# Designing a minibinder against a LigA-related protein

A phenylalanine near the N-terminus of the DNA ligase LigA-related protein from Paenibacillus offers its ring to two helices of a 69-residue minibinder. From there, the site runs along the target helix that bears this ring and onto neighbouring helices and loops.

Target sequence: MTSRNDDFLTVATIMQRRRQFLVHSFLYYVLDESFISDGQFNDWCRELIQLQADHPDLCADLPYHELTKNLNTDFSAEAMGIGKSDYPLPIVSAALFTLHQHKKSKTAFKNFAEKYGYGLES

Starting binder: DSFEKIKEVVEEVLEGMKKFEKSGDDAVEILKKLEYKMFKLSRESGIDEMEMYKLWQYIVEKFKKLFKQ

Folding the sequences together gives this model.
């Protein structure tokens, strides 16, 4: 039993839940798309809130800290002041790629992303 | 090619386990490198974000089992 091993598992989960919050918030609020139920999104957000409250010492060094540190029970990126231009490029790219795959688009991803206003590399 | 890219992720997981066990590497740095590799895998292999969540969770469970030994 080591706290270092517990920290590894905790960090991995926080990173995933932060990514899930941002990707699906971008899809929902910016692209008007949803690939998960509201219940699933809310469950992931509740877990993230709890993990960050329980492990404040682990959070500051993890990706997307400033965008996620104030997540509250509204689970709303817009209520947190996260606008279209605030989403990091890796999040935007992941969201658009997932949409591209979901729609089974024959358009090259670069051209697909440009239709949504994003000049993304391949 | 998806097979080769999945193989690369597995190899990175094994390498990360070895580095973590040696106590020399920080968990945050290992996990950041893994996330980057999985992001590349998604784009190169057509694996969408939903499938990548499952792969990430699979890797975490492998570490969890290792840590209980």
């Amino acid at each position: 039993m080591t706290s270092r091993n517990d920290d590894f598992l905790t960090v991995a989960t926080i990173m995933q839940r932060r990514r899930q919050f941002l990707v699906h918030s971008f899809l929902y609020y910016v692209l008007d798309e949803s690939f998960i139920s509201d219940g699933q999104f809310n469950d992931w957000c509740r877990e993230l809130i709890q993990l960050q409250a329980d492990h404040p010492d682990l959070c500051a060094d993890l990706p997307y800290h400033e965008l996620t540190k104030n997540l509250n029970t509204d689970f709303s990126a817009e209520a947190m002041g996260i606008g279209k231009s605030d989403y990091p490029l890796p999040i935007v790219s992941a969201a658009l790629f997932t949409l591209h795959q979901h729609k089974k688009s024959k358009t090259a991803f670069k051209n697909f992303a440009e239709k949504y206003g994003y000049g993304l590399e391949s | 090619d998806s097979f080769e890219k999945i193989k690369e992720v597995v190899e990175e997981v094994l390498e990360g386990m070895k580095k973590f066990e040696k106590s020399g590497d920080d968990a945050v740095e290992i996990l950041k490198k893994l996330e980057y590799k999985m992001f590349k895998l998604s784009r190169e292999s057509g694996i969408d974000e939903m499938e990548m969540y499952k792969l990430w969770q699979y890797i975490v469970e492998k570490f969890k089992k290792l840590f209980k030994q």

At the start, the binder's second and third helices flank the target's Phe8 and Ala12, while the loop joining them lies by the target's Thr98 and Gln101. Each step makes several mutations in the parent, the best binder so far. All structures and outcomes here come from computation, and none was measured in an experiment.

## Along the target's central helix

Step 1 combines Phe39→Arg, Ser42→Ala and Phe63→Tyr. Phe39 grazes the target's Arg19 and its surroundings, Ser42 grazes target Phe97, and Phe63 rests on target Phe8. Predicted affinity falls sharply, and the binder can no longer be placed reliably. Arginine may be repelled by Arg19, or the tyrosine hydroxyl may be costly to bury, but the effects cannot be separated.

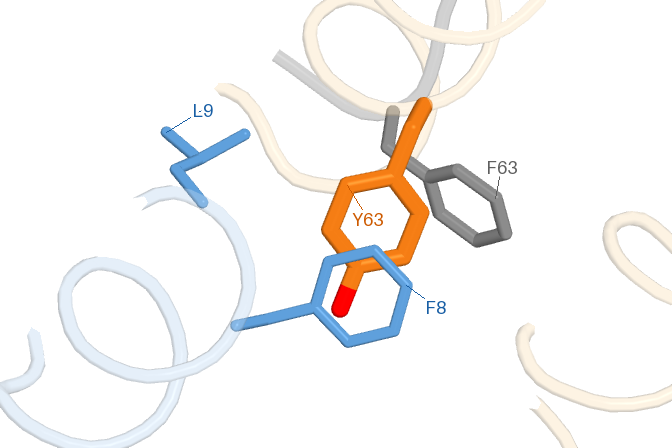
Phe63→Tyr, overlaid on the parent's pose near target Phe8 and Leu9, with the old side chain gray, the new one orange and target residues blue. These views use one predicted model apiece and draw its polar contacts as dashes; the text goes by what most predictions agree on, which may be fewer bonds.

Step 2 makes Leu31→Pro and Glu35→Ser. Leu31 nestles among the target's Phe8, Val11, Ala12 and Met15, and Glu35 also leans on Met15. The result is a large fall in predicted affinity, with no dependable model of the complex. Proline is the likelier cause, since it disrupts a helix as well as removing nonpolar bulk.

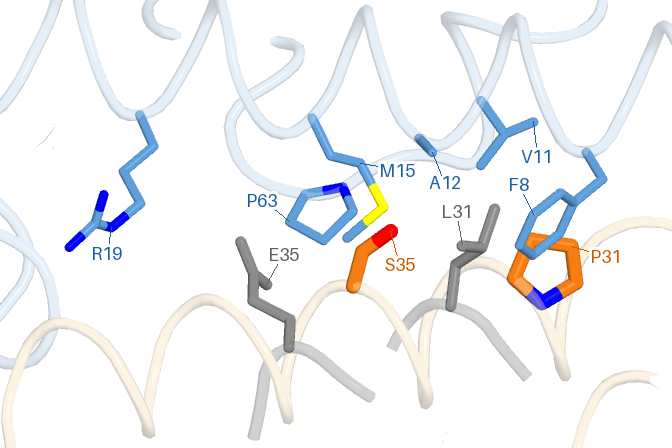
Leu31→Pro and Glu35→Ser beside target Phe8, Val11, Ala12 and Met15.

Step 3 pairs Ala27→Val with Glu49→Phe. Ala27 touches target Phe8, while Glu49 forms a salt bridge with target Arg19 and contacts target Thr98. Predicted affinity falls steeply, leaving the binding geometry uncertain. Valine's branching may suit the helix poorly, or the phenyl ring may be too bulky at position 49.

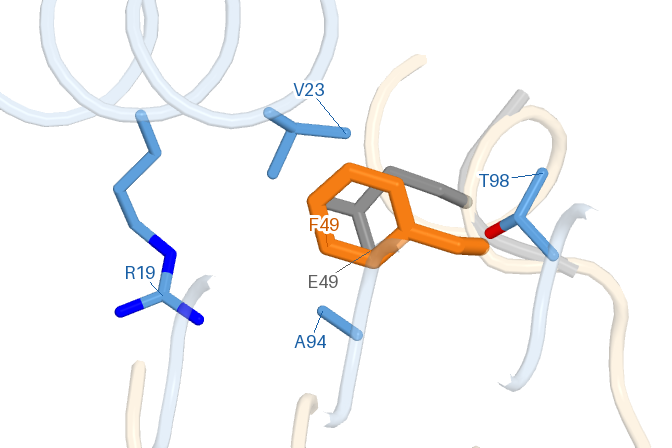
Glu49→Phe among target Arg19, Val23, Ala94 and Thr98.

Step 4 brings Glu21→Val, Asp48→Lys and Lys64→Asn. Glu21 and Lys64 only brush the target's Arg4 and Leu9, respectively, and Asp48 lies against its Thr98 and Gln101. Predicted affinity rises, and all three mutations pass into the new parent. Asn64 settles against target Phe8 and Leu9, whereas Lys48 hardly reaches Gln101 and Val21 makes no lasting contact. A compact, neutral residue at 64 may fit better than lysine, though the other mutations could contribute.

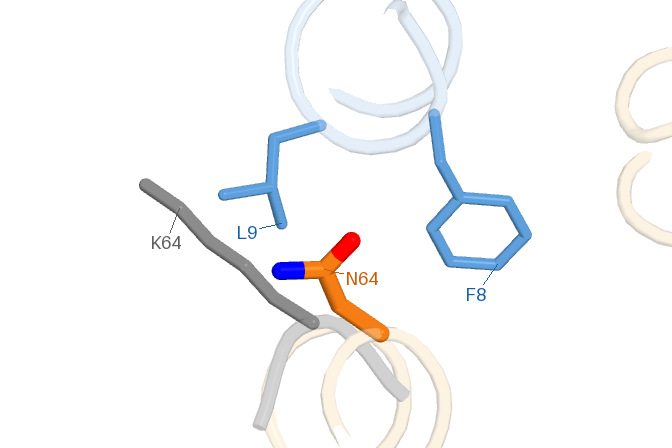
Lys64→Asn by target Phe8 and Leu9, with the old binder overlaid on the new pose.

## The binder's loop and its flanking helices

In step 5, Glu35→Val replaces a residue resting on target Met15, and Lys48→Glu reverses a charge just within reach of target Gln101. Predicted affinity falls a long way, and no trustworthy placement emerges. The starting binder docked with an acid at 48, so suspicion leans toward valine, which is shorter than glutamate and a poorer helix former.

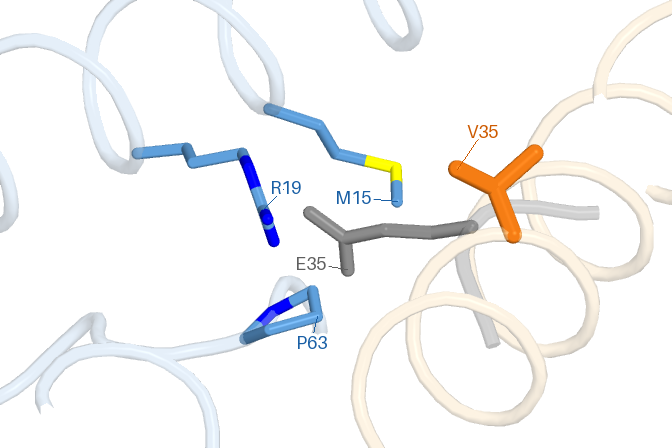
Glu35→Val, overlaid on the parent's pose near target Met15, Arg19 and Pro63.

Step 6 tries Phe39→Ser and Gly46→Trp. In this parent Phe39 lies against target Arg19, and the backbone of Gly46 hydrogen-bonds to target Gln101. A large fall in predicted affinity follows, without a reliable structure to inspect. Serine presumably gives up the ring's packing, and tryptophan may distort a turn that relies on glycine's flexibility.

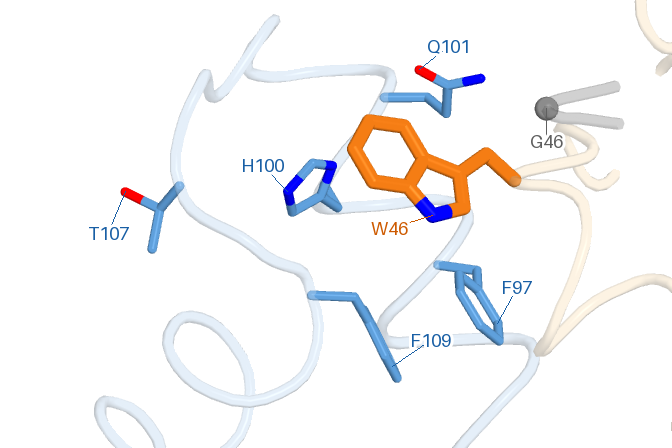
Gly46→Trp near target Phe97, His100, Gln101 and Phe109.

## Around the target's Phe8 and Leu9

Step 7 makes Ala27→Ser and Glu61→Phe. Ala27 touches the target's Asn5 and Phe8, with a backbone hydrogen bond to Asn5, while Glu61 skims target Leu9. Predicted affinity falls. Ser27 keeps only the Phe8 contact, and the new ring at 61 gains no real packing. Farther off, binder Gly46 and Tyr53 lose hydrogen bonds to target Gln101 and His24, suggesting a shift of the whole binder.

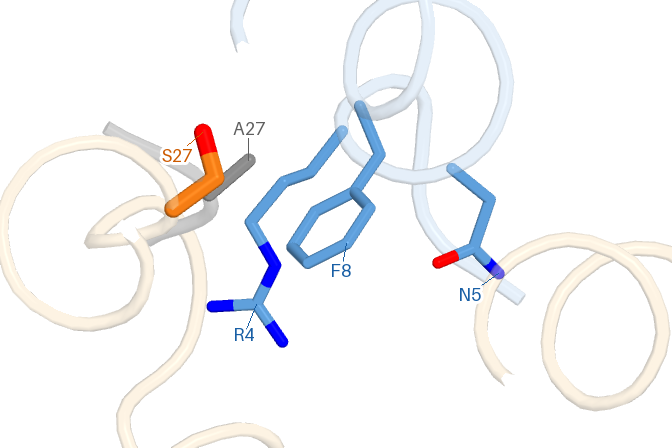
Ala27→Ser beside target Arg4, Asn5 and Phe8.

Step 8 enlarges two neighbours with Val60→Leu and Asn64→Tyr. Both old residues meet target Phe8 and Leu9, and Val60 also covers target Ala12. Here predicted affinity falls sharply. Leu60 loses Leu9, while the new tyrosine leaves Phe8 and hydrogen-bonds to target Asp6. Distant polar contacts rearrange too, so the extra bulk may push the third helix out of position.

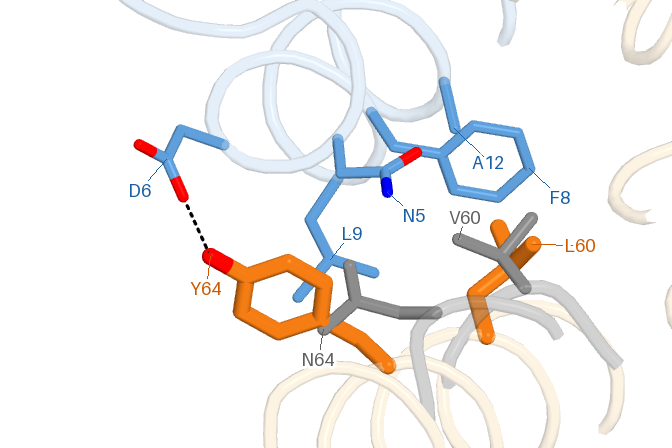
Val60→Leu and Asn64→Tyr facing target Asp6, Phe8, Leu9 and Ala12.

## Between the target's Arg19 and Phe97

Step 9 combines Arg43→Glu and Glu49→Ile. Arg43 hydrogen-bonds to target Ser93 and rests on target Phe97, but sits near the like charge of target Arg19, the salt-bridge partner of Glu49. Predicted affinity is about unchanged, and the parent stays. Glu43 retains Phe97, Ile49 meets target Thr98, and binder Glu35 now pairs with Arg19. That substitute bridge and reduced repulsion may offset the lost bonds.

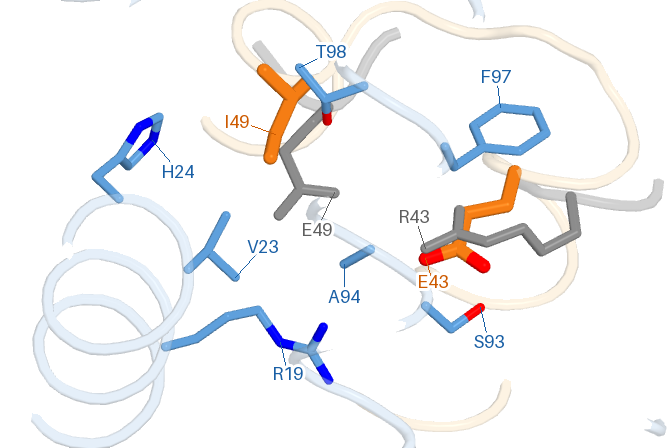
Arg43→Glu and Glu49→Ile near target Arg19, Ser93, Phe97 and Thr98.

Step 10 introduces Leu31→Ile, Phe39→Val and Arg43→Leu. On the target, Leu31 covers the patch from Phe8 to Met15, Phe39 meets Arg19, and Arg43 engages Ser93 and Phe97. The combination brings a fall in predicted affinity. Ile31 keeps the same partners, but Val39 trades Arg19 for target Pro90 and Leu43 scarcely reaches Ser93, which points toward the latter two mutations.

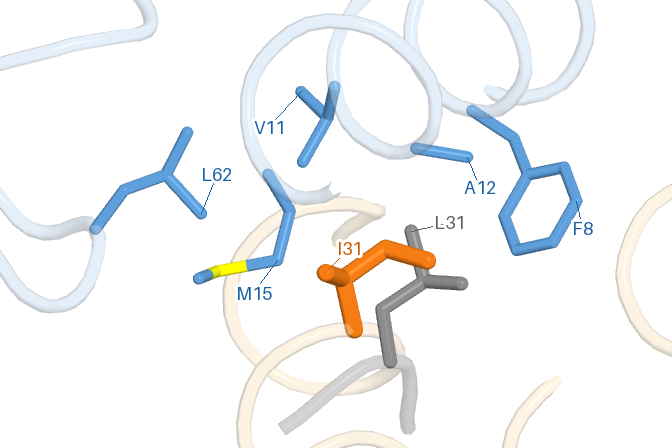
Leu31→Ile among target Phe8, Val11, Ala12, Met15 and Leu62.

Step 11 pairs Asp26→Asn with Glu49→Ile. Asp26 hydrogen-bonds to the backbone of target Ser3, and Glu49 bridges to target Arg19. Predicted affinity holds roughly level, so neither mutation is kept. Asn26 only brushes target Arg4, and Ile49 again lies on target Thr98. Nonpolar packing can apparently stand in for this salt bridge.

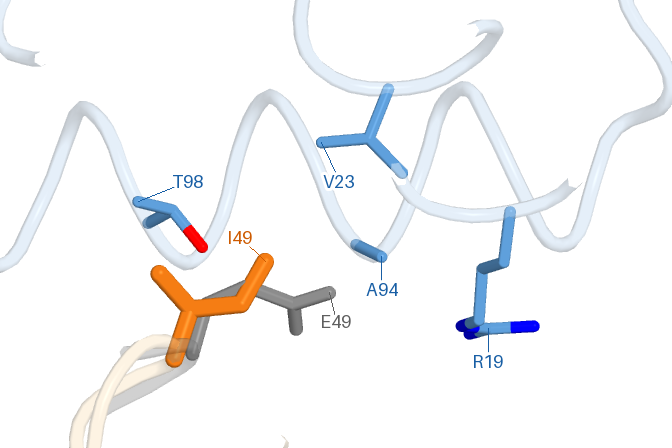
Glu49→Ile beside target Arg19, Val23, Ala94 and Thr98.

Step 12 makes Arg43→Gly and Lys48→Glu, where Arg43 contacts the target's Ser93 and Phe97 and Lys48 grazes its Gln101. Predicted affinity falls steeply. Gly43 hardly meets Phe97, Glu48 has no stable partner, and binder Glu49 and Met50 lose their links to target Arg19 and Ile36. Glycine probably costs both packing and helix stability, although Lys48→Glu has now accompanied two large falls.

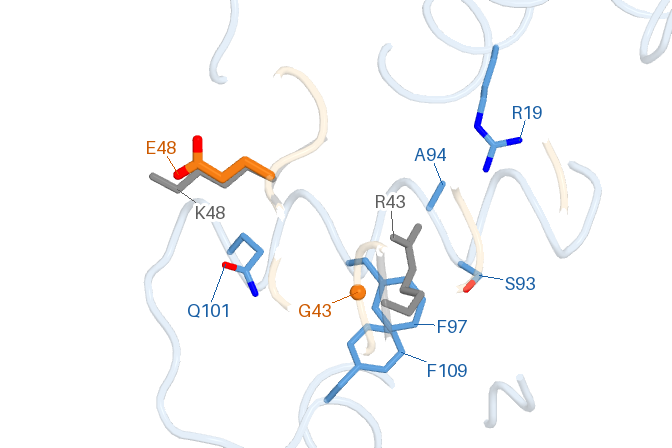
Arg43→Gly and Lys48→Glu near target Arg19, Ser93, Phe97 and Gln101.

In step 13, Phe39→Tyr adds a hydroxyl to the ring against target Arg19, and Arg43→Phe replaces the partner of target Ser93 and Phe97. The fall in predicted affinity is large. Tyr39 spreads onto the target's Pro90, Ser93 and Ala94, while Phe43 lies on its Ser93 and Phe109 without hydrogen bonding. Binder Glu49 also loses its salt bridge. Two rings a helical turn apart may force a less favorable fit.

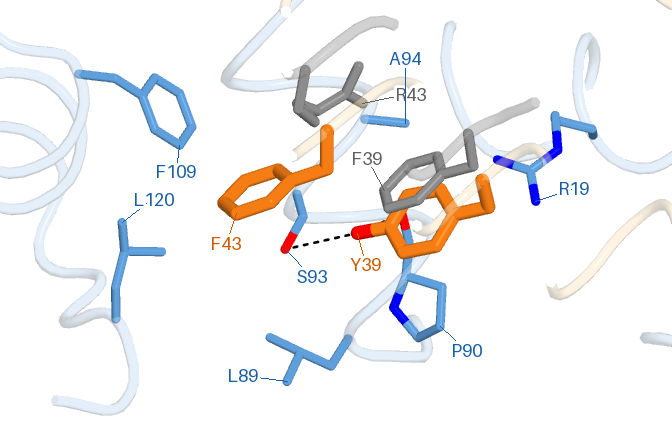
Arg43→Phe and Phe39→Tyr by target Arg19, Pro90, Ser93, Ala94 and Phe109.

## Both ends of the interface

Step 14 couples Phe39→Tyr with Phe67→Leu. Phe39 rests on target Arg19, and Phe67 on target Asn5 and Phe8. Predicted affinity rises, making this variant the parent. Tyr39 keeps its packing and adds a hydrogen bond to Arg19, Leu67 stays on Phe8, and binder Ala27 gains target Arg4. The new bond is a plausible cause, though leucine may help. The contrast with step 13 suggests that the trouble there involved Phe43.

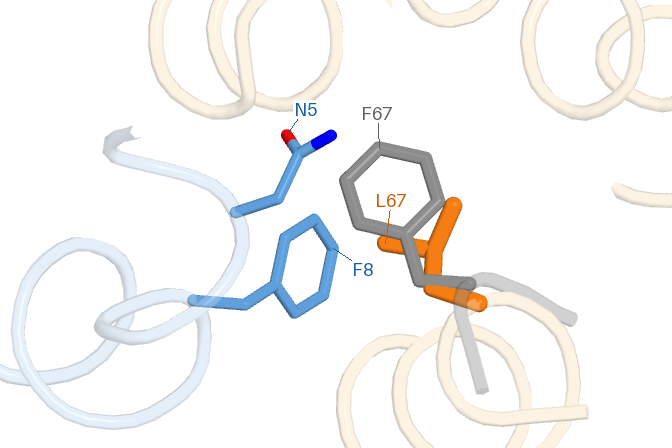
Phe67→Leu beside target Asn5 and Phe8.

Step 15 tries Lys32→Met and Glu49→Ile. Lys32 lies along target Pro63, and Glu49 pairs with target Arg19. There is little change in predicted affinity, and the parent is retained. Met32 reaches the target's Met15, Arg19 and Tyr64 as well as Pro63, and Ile49 returns to target Thr98. However, binder Leu31 loses target Val11 and binder Glu35 leaves Met15, so gains and losses may cancel.

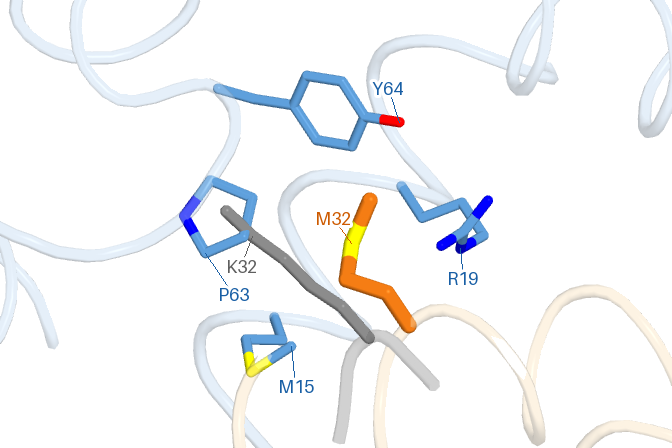
Lys32→Met near target Met15, Arg19, Pro63 and Tyr64, with the old binder overlaid on the new pose.

Step 16 makes Asp26→Trp and Arg43→Ile. Asp26 now skims the target's Arg4 and Asn5, while Arg43 hydrogen-bonds to its Ser93 and covers its Phe97. Predicted affinity falls. Trp26 meets Asn5 and Ile43 touches target Phe97 and Phe109, but the Ser93 bond disappears, as does the bond from binder Tyr39 to target Arg19. The added nonpolar contact seemingly fails to repay these losses.

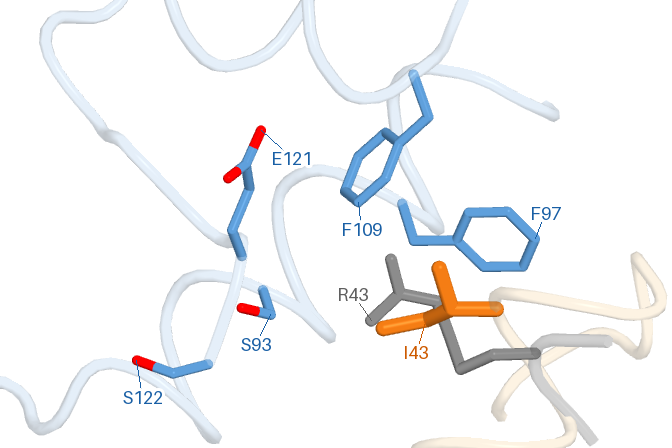
Arg43→Ile near target Ser93, Phe97 and Phe109.

Step 17 combines Arg43→Val with Asn64→Ile. Arg43 engages target Ser93 and Phe97, and Asn64 sits on target Phe8 and Leu9. This time predicted affinity falls sharply. Ile64 keeps both partners and adds target Asn5, but Val43 touches only target Phe109, and binder Tyr39 comes away from target Arg19. The lost contacts cluster near position 43, making valine the likelier cause.

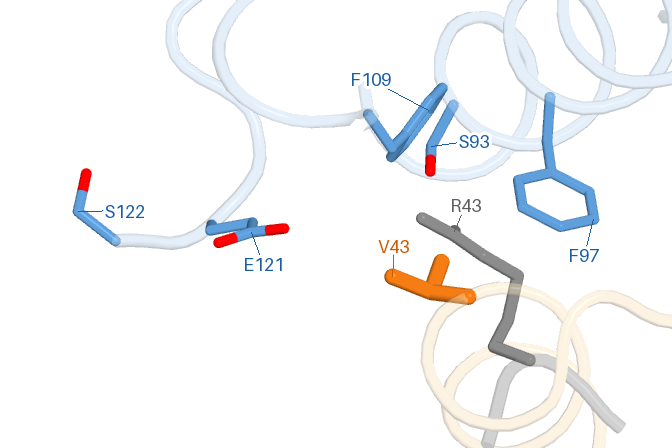
Arg43→Val near target Ser93, Phe97 and Phe109.

Step 18 brings Ala27→Lys and Gln57→Glu. Ala27 contacts the target's Arg4 and Asn5, while Gln57 has no consistent partner. Predicted affinity rises, and both mutations are kept. Lys27 lies against target Phe8, and Glu57 just reaches target Gln16 and Arg17. Lysine's hydrocarbon stem may cover the ring, and glutamate may be drawn toward Arg17, but neither effect is isolated.

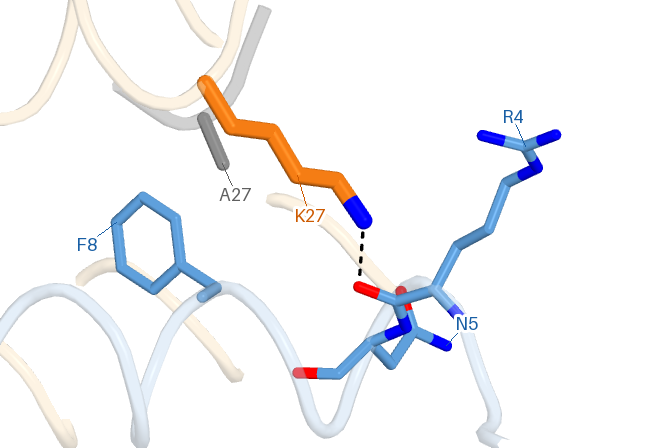
Ala27→Lys beside target Arg4, Asn5 and Phe8.

## The interface as a whole

The best design is the product of step 18, with predicted affinity far above that of the start. It carries Glu21→Val, Asp48→Lys and Lys64→Asn from step 4, Phe39→Tyr and Phe67→Leu from step 14, and finally Ala27→Lys and Gln57→Glu.

Final binder: DSFEKIKEVVEEVLEGMKKFVKSGDDKVEILKKLEYKMYKLSRESGIKEMEMYKLWEYIVEKFNKLLKQ

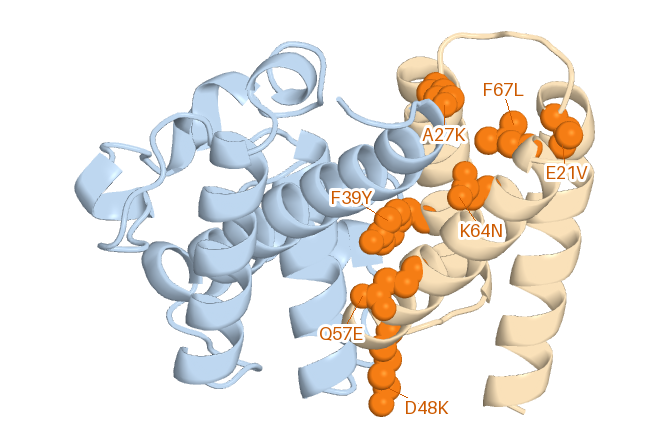
The final complex, with the target pale blue, the binder pale orange and side chains that differ from the start as orange spheres.

The predictions favor a close, largely nonpolar enclosure of the target's Phe8, built from binder Leu31, Val60, Phe63 and Leu67, with lysine at 27 and a compact asparagine at 64. Binder Trp56 covers target Ala12 and Gln16, and binder Tyr53 meets target Gln20, His24 and Trp44. Neither aromatic was mutated, so their importance is inferred from contacts alone.

Toward the other end, the predictions favor side chains that combine packing with hydrogen bonding: tyrosine at 39 for target Arg19, and arginine at 43 for target Ser93 and Phe97. Binder position 49 accepts glutamate or isoleucine about equally, and the preferred loop has glycine at 46 and lysine at 48.

Because mutations always came in groups, the warnings are provisional. In the binder, the predictions favor avoiding proline or glycine within the second helix, short side chains at 35 and 39, extra bulk at 60 and 64 together, and purely nonpolar replacements for Arg43.